Designing a minibinder against a DUF1330 domain-containing protein

The target, a DUF1330 domain-containing protein from Verrucomicrobiaceae, poses a problem of mixed chemistry. Aromatic and aliphatic side chains lie among charged ones, so a binder must cover oily surface without leaving buried charges unpaired. Every structure and outcome here is computed, and none is measured.

Target sequence: MSLTAGDTSEKEASTKALKTESAAEQPEQKVQAKKPAYVIFTREKTLDQAELETYWKMVGASLEGHPMKVLSGYGPHEVLEGDKTEGVVIAEFPSMEAAKAWYDSPAYRAAREHRFKGAVYRGILVEATPAPQ

The starting binder, a 93-residue helical protein: SFAKKVFNLSLEELLKFFDEMLEDVKELKKEYKKTGSPEIEAILQRIESLMYGLLIYLGQLSHSHYKDDPEKQKLIEELMKRLNKIMAIFEEN

Backbone model:
């Protein structure tokens, strides 16, 4: 069940367990063009709280080995126009390919099935505007 | 997995986890600066990904599960302060 660092001591489990897990699995590395990509999720409506909570626990794990940076994660928001939204996630990946690799990964595919049952989301992946040369 | 275990911790347990993680990240960053170890770099990237996952998770709890629970709201604020300290270490370079 649990991968702990070893004995009845509760203090030393955190990074030792992570080091052990890291040695066991490596994500596929991808070096591509330098244009970052943005993933934007808005939660439009909660449908099933229990399914959504399952998603929350799983999505964090799905990020291991994927170079996502969260630019905004359900921060305070105001709707300037249009329908209300429950919250917004904006994340950055180093490329469109890196974002798709995460989105289509086995771990995230498992997590997102719970998202689909738990809430109505709008999800958009968009490439950054190229910088002037 | 380690991430799954972390996401099943109570909020109180997460406080202790973040305090320990802050010290561990400081030590790993020092070691990485000395050695340039690809293995340490990979561990730091996995920790950074985990911290972003926890950022989203705590935000969700605050706005949904605990939205009407003032004691949990205060606890989440304390967790976010600690999380921000850890994330600041990743941003120092």
């Amino acid at each position: 069940m649990s991968l702990t660092a070893g004995d009845t001591s509760e203090k030393e489990a955190s990074t030792k367990a992570l080091k052990t897990e890291s040695a066991a699995e490596q994500p596929e590395q991808k070096v591509q063009a330098k244009k970052p990509a943005y993933v934007i999720f808005t939660r439009e409506k909660t449908l099933d709280q229990a399914e959504l909570e399952t998603y929350w626990k799983m999505v964090g794990a799905s990020l291991e080995g994927h170079p996502m940076k969260v630019l905004s994660g359900y921060g305070p928001h105001e709707v300037l126009e249009g329908d209300k939204t429950e919250g917004v996630v904006i994340a950055e990946f180093p490329s469109m390919e890196a974002a798709k690799a995460w989105y289509d990964s086995p771990a995230y595919r498992a997590a997102r099935e719970h998202r689909f049952k738990g809430a109505v989301y709008r999800g958009i992946l968009v490439e950054a505007t190229p910088a002037p040369q | 997995s380690f991430a799954k275990k972390v996401f099943n911790l109570s909020l109180e347990e997460l406080l202790k986890f973040f305090d320990e993680m802050l010290e561990d990240v400081k030590e790993l960053k020092k070691e990485y600066k000395k050695t340039g170890s690809p293995e340490i770099e990979a561990i730091l990237q996995r920790i950074e990904s985990l911290m972003y996952g926890l950022l989203i998770y705590l935000g969700q709890l605050s706005h949904s599960h605990y939205k009407d629970d003032p004691e949990k709201q205060k606890l989440i604020e304390e967790l976010m302060k600690r999380l921000n300290k850890i994330m600041a270490i990743f941003e120092e370079n």

Each candidate is built from the running best, initially this starting binder, and compared with it. Swaps always refer to binder residues.

Problem: Imagine a candidate with Ser49Asp, Ile56Thr and Leu61Lys. How would its affinity compare?

Solution: Predicted affinity is lower, and no reliable binding arrangement emerges. On helix 3, Ser49 hydrogen-bonds to the target backbone, Ile56 rests on target Val70, Tyr74 and Val89, and Leu61 on target Trp56. Added polarity probably suits this surface poorly, though no single swap can be blamed.

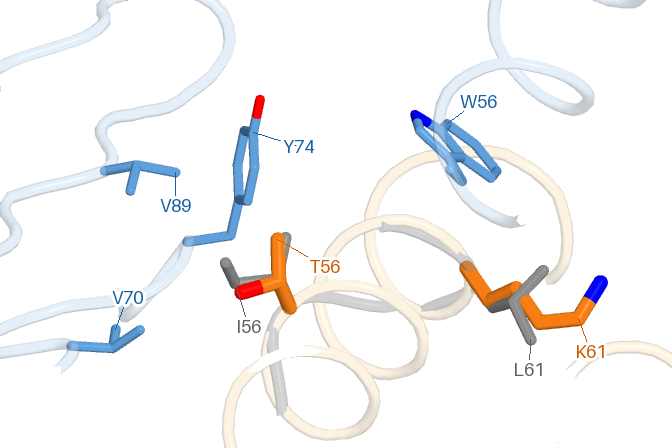
Ile56Thr and Leu61Lys laid onto the earlier pose near target Trp56, Val70, Tyr74 and Val89, with old side chains gray, new ones orange and target residues blue. These views use one predicted model apiece and draw its polar contacts as dashes; the description keeps to bonds found in a majority of the models.

Problem: Are Phe2Tyr, Asp24Arg and Leu28Asp together favourable or unfavourable?

Solution: Neither, by prediction. The binder shifts, and these positions in helices 1 and 2 lose their hold on the target helix around Thr15 and Leu18, suggesting that those contacts contribute little.

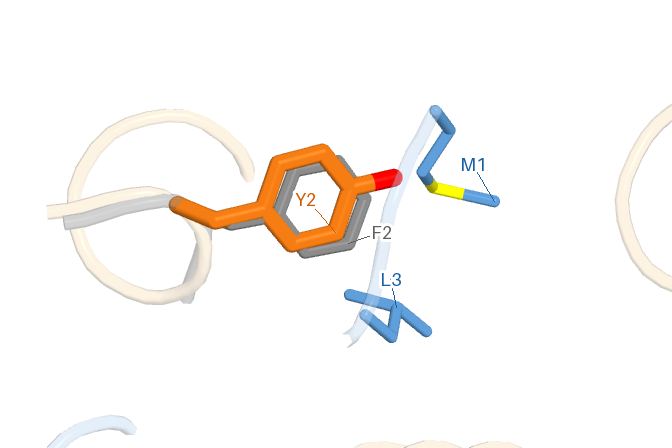
Phe2Tyr near target Met1 and Leu3, with the old binder laid onto the new pose.

Problem: If the budget covers only improvements, does Arg46Lys qualify?

Solution: No, predicted binding is flat. On helix 3, lysine keeps the salt bridge to target Glu64 but gives up the one to Glu21 and arginine's packing, which appear dispensable.

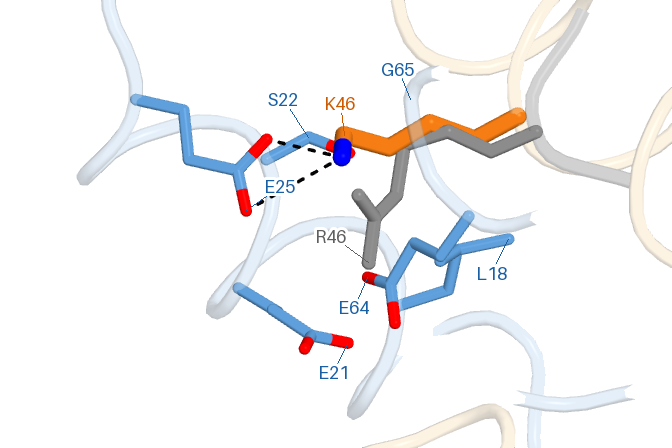
Arg46Lys near target Leu18, Glu21 and Glu64.

Problem: How would a version with Phe2Tyr, Phe7Tyr and Leu55Arg compare?

Solution: It is predicted to bind less well and cannot be placed reliably. Phe2Tyr appeared in a neutral candidate, so suspicion falls on the hydroxyl added where Phe7 meets target Lys57 and Gly60, or the charge added where Leu55 meets target Val70.

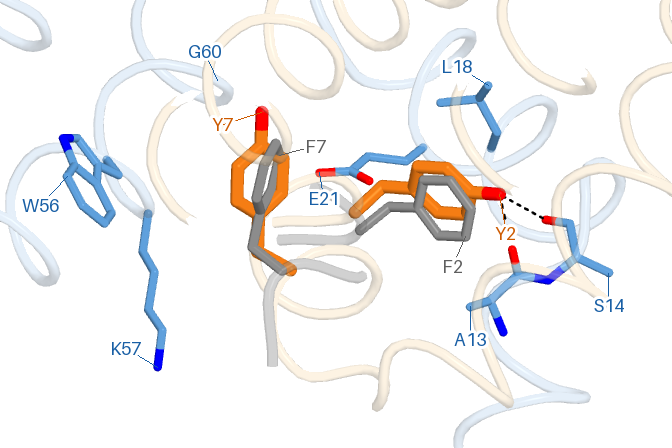
Phe2Tyr and Phe7Tyr near target Leu18, Glu21, Lys57 and Gly60.

Problem: Does Asp24Glu help or hinder?

Solution: It looks neutral in the model. The longer acid loses aspartate's hydrogen bond and packing with target Thr15, apparently at little cost.

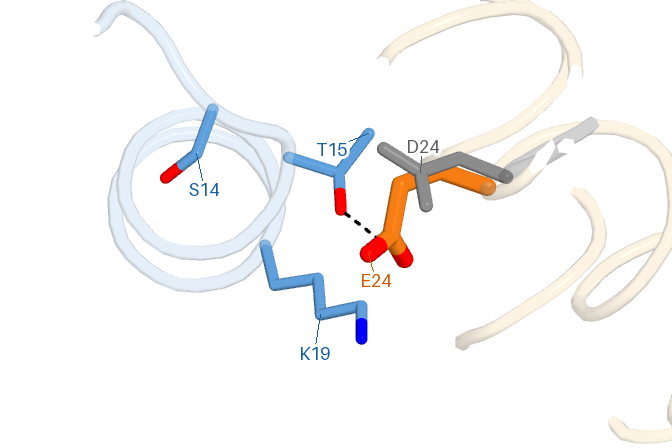
Asp24Glu near target Ser14, Thr15 and Lys19.

Problem: Do Ser1Thr, Glu20Asp and Arg46Lys earn a place in the budget?

Solution: No, computed binding stays level. Positions 1 and 20 hardly engage the target with either residue. Lys46 only brushes target Glu64, again suggesting that this salt bridge is optional.

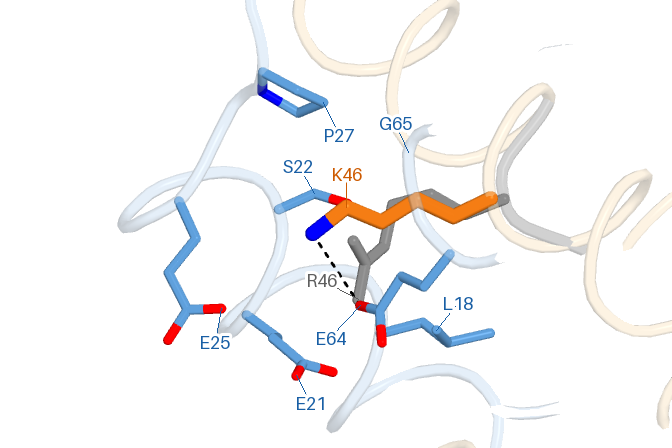
Arg46Lys near target Glu21, Glu25 and Glu64.

Problem: Suppose the only difference is Ser1Arg. What happens to affinity?

Solution: It is predicted to be comparable. Serine grazes target Glu21, arginine finds no lasting partner, and binder Phe2 slips off target Ala17 and Leu18.

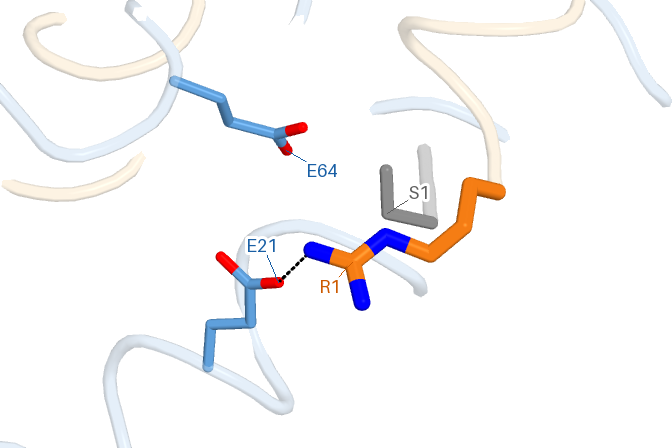
Ser1Arg near target Glu21 and Glu64.

Problem: Is pairing Ser1His with Ser49Tyr favourable?

Solution: The prediction is unfavourable. His1 holds nothing, while Tyr49 loses serine's hydrogen bonds to the backbone of target Leu63 and His66. Position 1 has tolerated other swaps, so the bulky ring at 49 is the likelier cause.

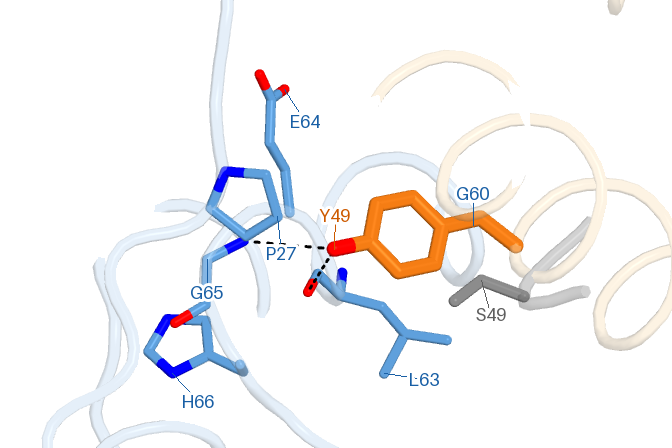
Ser49Tyr near target Leu63, Gly65 and His66.

Problem: Is Phe7Leu worth paying for?

Solution: No, modelled binding is about unchanged. Leucine keeps target Lys57 but leaves Gly60. The binder shifts and its His63 reaches the backbone of target Gly75, perhaps compensating.

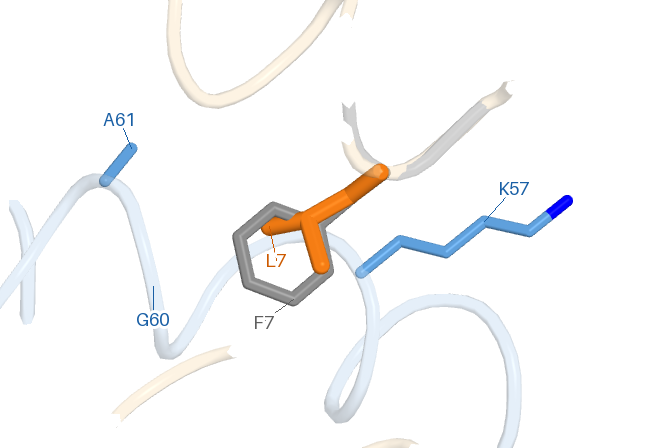
Phe7Leu near target Lys57, Gly60 and Ala61, with the old binder laid onto the new pose.

Problem: Picture Tyr57Arg alone. How would affinity compare?

Solution: Predicted affinity is higher, and this becomes the running best. Tyrosine lies against target Trp56 and Lys57. Arginine keeps the tryptophan contact and adds a salt bridge to target Glu53, plausibly suiting a spot both aromatic and acidic. The binder also shifts, bringing its Phe7 onto target Val59 and its Asn8 onto target Lys57.

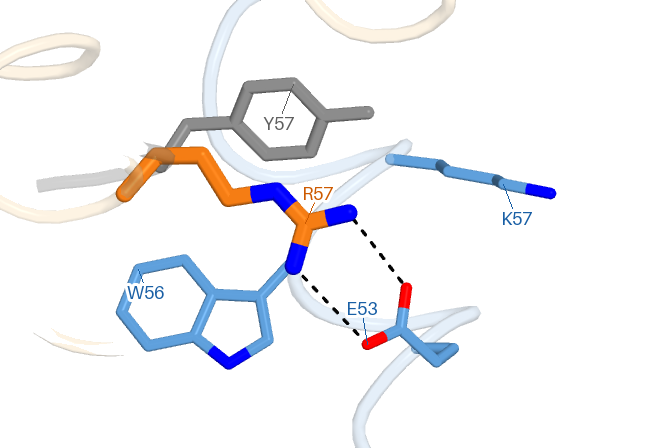
Tyr57Arg near target Glu53, Trp56 and Lys57.

Problem: Are Lys16Glu, Leu28Met and Glu39Gly favourable as a set?

Solution: They are predicted to be unfavourable. Met28 settles against target Lys19, but Glu16 and Gly39 have no partner, and binder Phe7 leaves target Val59. Glycine may weaken helix 3, though the contacts do not settle the cause.

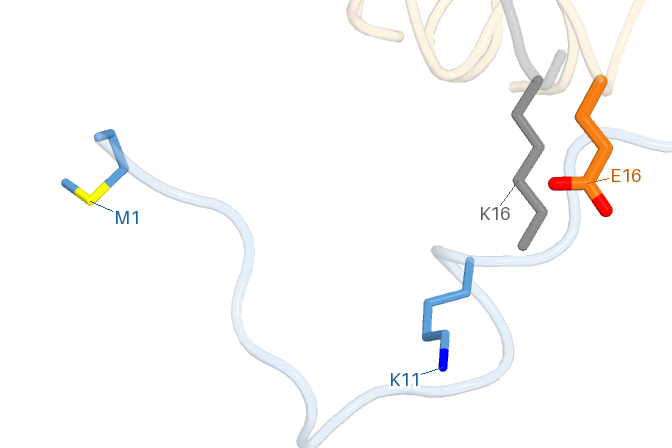
Lys16Glu near target Met1 and Lys11.

Problem: Do Glu12Gln, Arg57Tyr and Gly59Ala qualify as an improvement?

Solution: No, predicted binding goes down. Gln12 stays off the target, and Ala59, like glycine, skims target Gly73 and Tyr74. Restoring tyrosine removes the bridge to target Glu53, the likeliest cost.

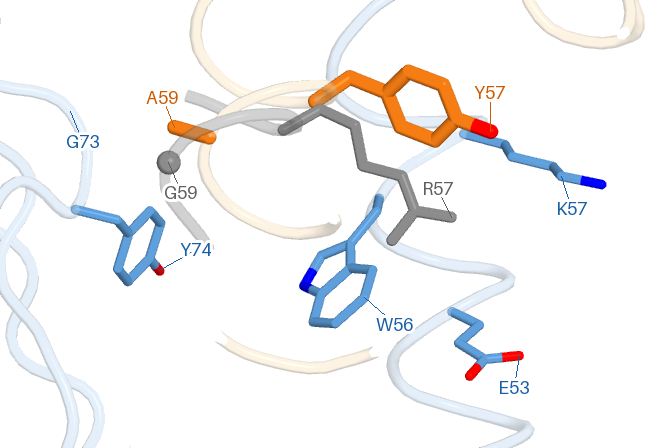
Arg57Tyr and Gly59Ala near target Glu53, Trp56, Gly73 and Tyr74.

Problem: How would a candidate with Asn8Asp and Arg57Tyr fare?

Solution: Its predicted affinity is far lower. Asp8 gains a salt bridge to target Lys57, but the bridge to target Glu53 disappears and the binder shifts. Salt bridges do not seem interchangeable here.

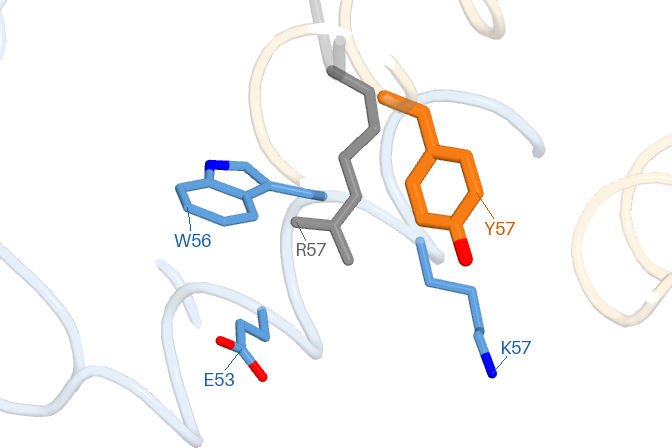
Arg57Tyr near target Glu53, Trp56 and Lys57.

Problem: Do Glu13Arg and Glu39Asp help or hinder?

Solution: They hinder greatly, by prediction. Both positions only skim the target, before and after, so their own contacts explain little. The binder shifts, however, and its Phe7, Asn8 and Arg57 lose their packing on target Val59, Lys57 and Trp56, respectively.

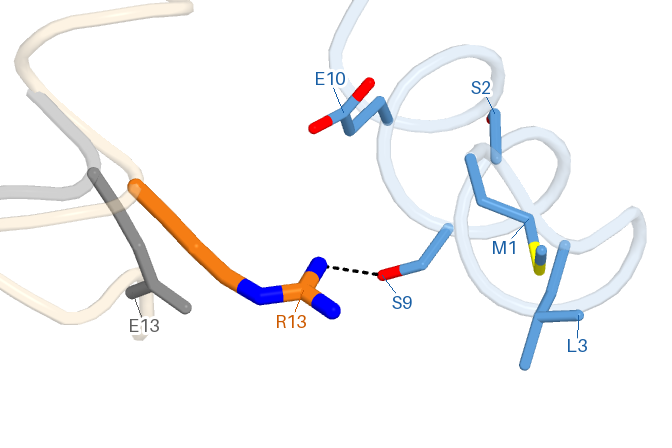
Glu13Arg near target Met1, Leu3 and Glu10.

Problem: Would Ala42Tyr justify its cost?

Solution: No, computed binding falls. Alanine on helix 3 grazes target Ser22, whereas tyrosine packs against it and hydrogen-bonds to target Glu25. These added contacts do not explain the decline.

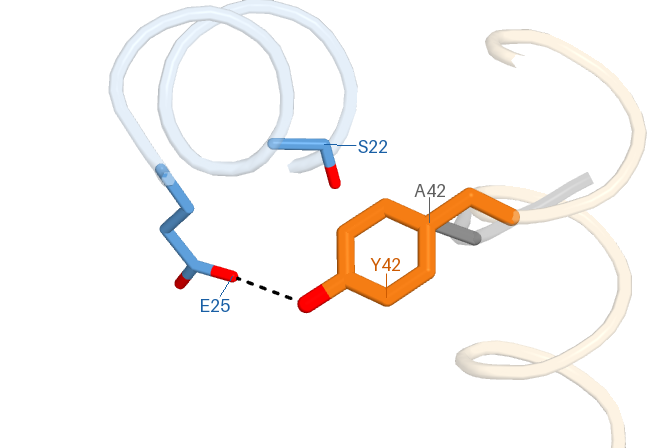
Ala42Tyr near target Ser22 and Glu25.

Problem: Imagine Ile56Leu with Ser64Leu. Where does affinity go?

Solution: Predicted affinity rises, giving a new running best. Leu56 trades target Val70 for Gly73 while keeping Trp56, Tyr74 and Val89. Ser64 only brushes target Arg43, but Leu64 nestles against Arg43, Tyr74 and Glu86. Better nonpolar coverage of the target's strands probably helps, though the credit is shared.

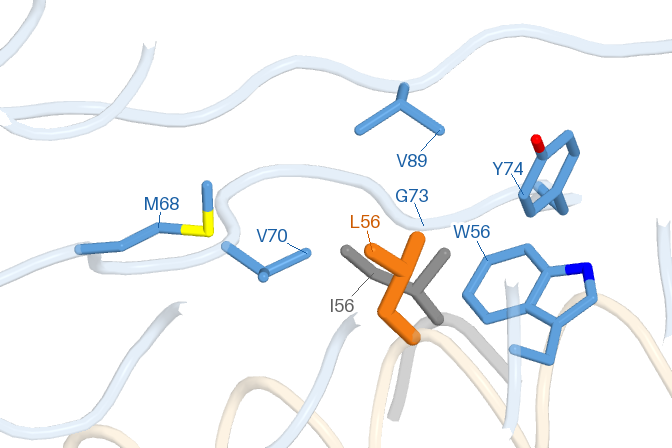
Ile56Leu near target Trp56, Val70, Gly73, Tyr74 and Val89.

Problem: Is the combination of Arg57Tyr, Gln60Glu and His63Asn favourable?

Solution: It is unfavourable in the model. Glu60 adds a salt bridge to target Arg43, and Asn63 hydrogen-bonds to that arginine. Yet the bridge to target Glu53 is lost, and the binder shifts, taking its Leu56 off target Gly73 and Tyr74.

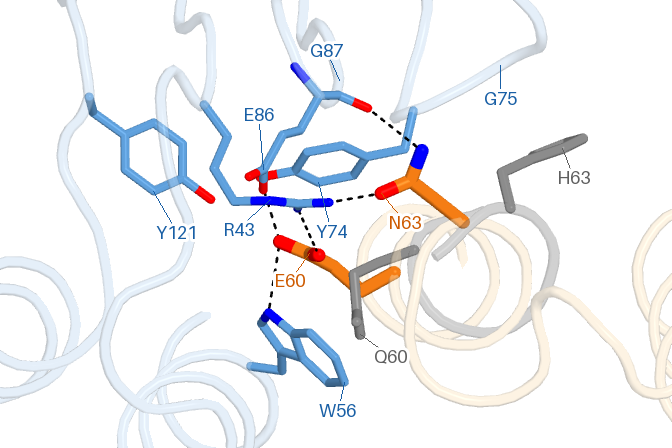
Gln60Glu and His63Asn near target Arg43, Trp56, Tyr74 and Glu86.

Problem: Do Gln45Phe, Gln60Glu and His63Asn make the budget?

Solution: Yes, predicted binding goes up, and this becomes the running best. Phe45 covers target Gly65, His66 and Pro67, where glutamine had no steady hold. Glu60 pairs with target Arg43, despite lying near the like-charged Glu53. Asn63 trades histidine's packing for a hydrogen bond to the backbone of target Tyr74. The difference from the previous candidate may reflect keeping Arg57, adding Phe45, or both.

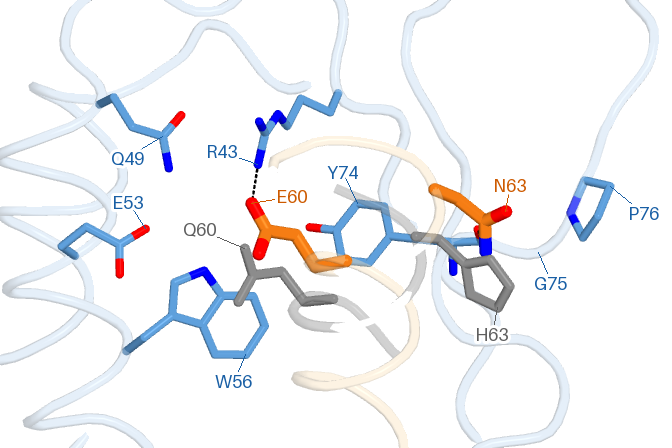
Gln60Glu and His63Asn near target Arg43, Glu53, Trp56 and Tyr74.

Problem: How would a version with Asn8Lys and Phe45Tyr compare?

Solution: Lower affinity is predicted. Lys8 leaves target Lys57, perhaps through charge repulsion, and Tyr45 loses target His66 as the binder shifts. Either swap could be responsible.

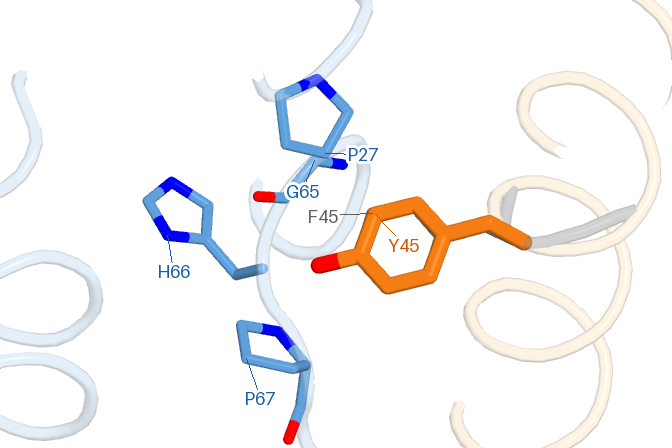
Phe45Tyr near target Gly65, His66 and Pro67, with the old binder laid onto the new pose.

The best design overall carries Gln45Phe, Ile56Leu, Tyr57Arg, Gln60Glu, His63Asn and Ser64Leu. Its interface is modelled with confidence, and it is predicted to bind far better than the start.

Final sequence: SFAKKVFNLSLEELLKFFDEMLEDVKELKKEYKKTGSPEIEAILFRIESLMYGLLLRLGELSNLHYKDDPEKQKLIEELMKRLNKIMAIFEEN

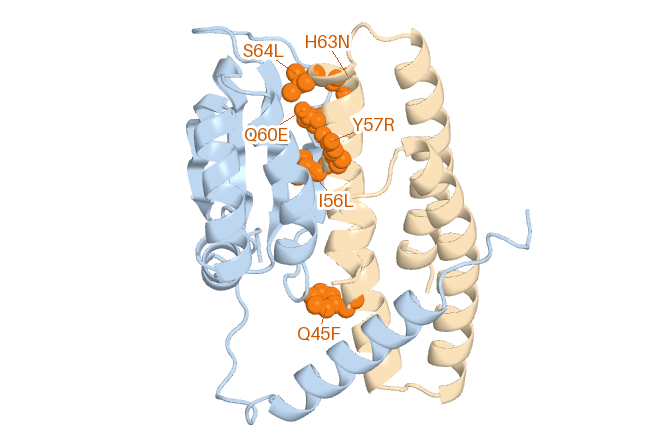
The whole final complex, with the target pale blue, the binder pale orange and side chains that differ from the start as orange spheres.

The predictions favor an interface carried by binder helix 3, with Phe7 and Asn8 supporting it from helix 1. The clearest preference is arginine at 57, lying on target Trp56 and pairing with Glu53. Supported only in combination are leucines at 56 and 64 around target Tyr74, glutamate at 60 facing target Arg43, asparagine at 63 for a backbone hydrogen bond, and phenylalanine at 45 over the target loop from Gly65 to Pro67. Position 49 seems to need a small hydrogen-bonding side chain such as serine.

The predictions discourage tyrosine at 42 or 57 and, less certainly, charge at 8, bulk or charge at 49, and polar replacements at 55, 56 and 61. Swaps at 1, 24 and 46 offer little, and even peripheral positions such as 13 and 39 deserve care, since changing them together can unseat the central contacts.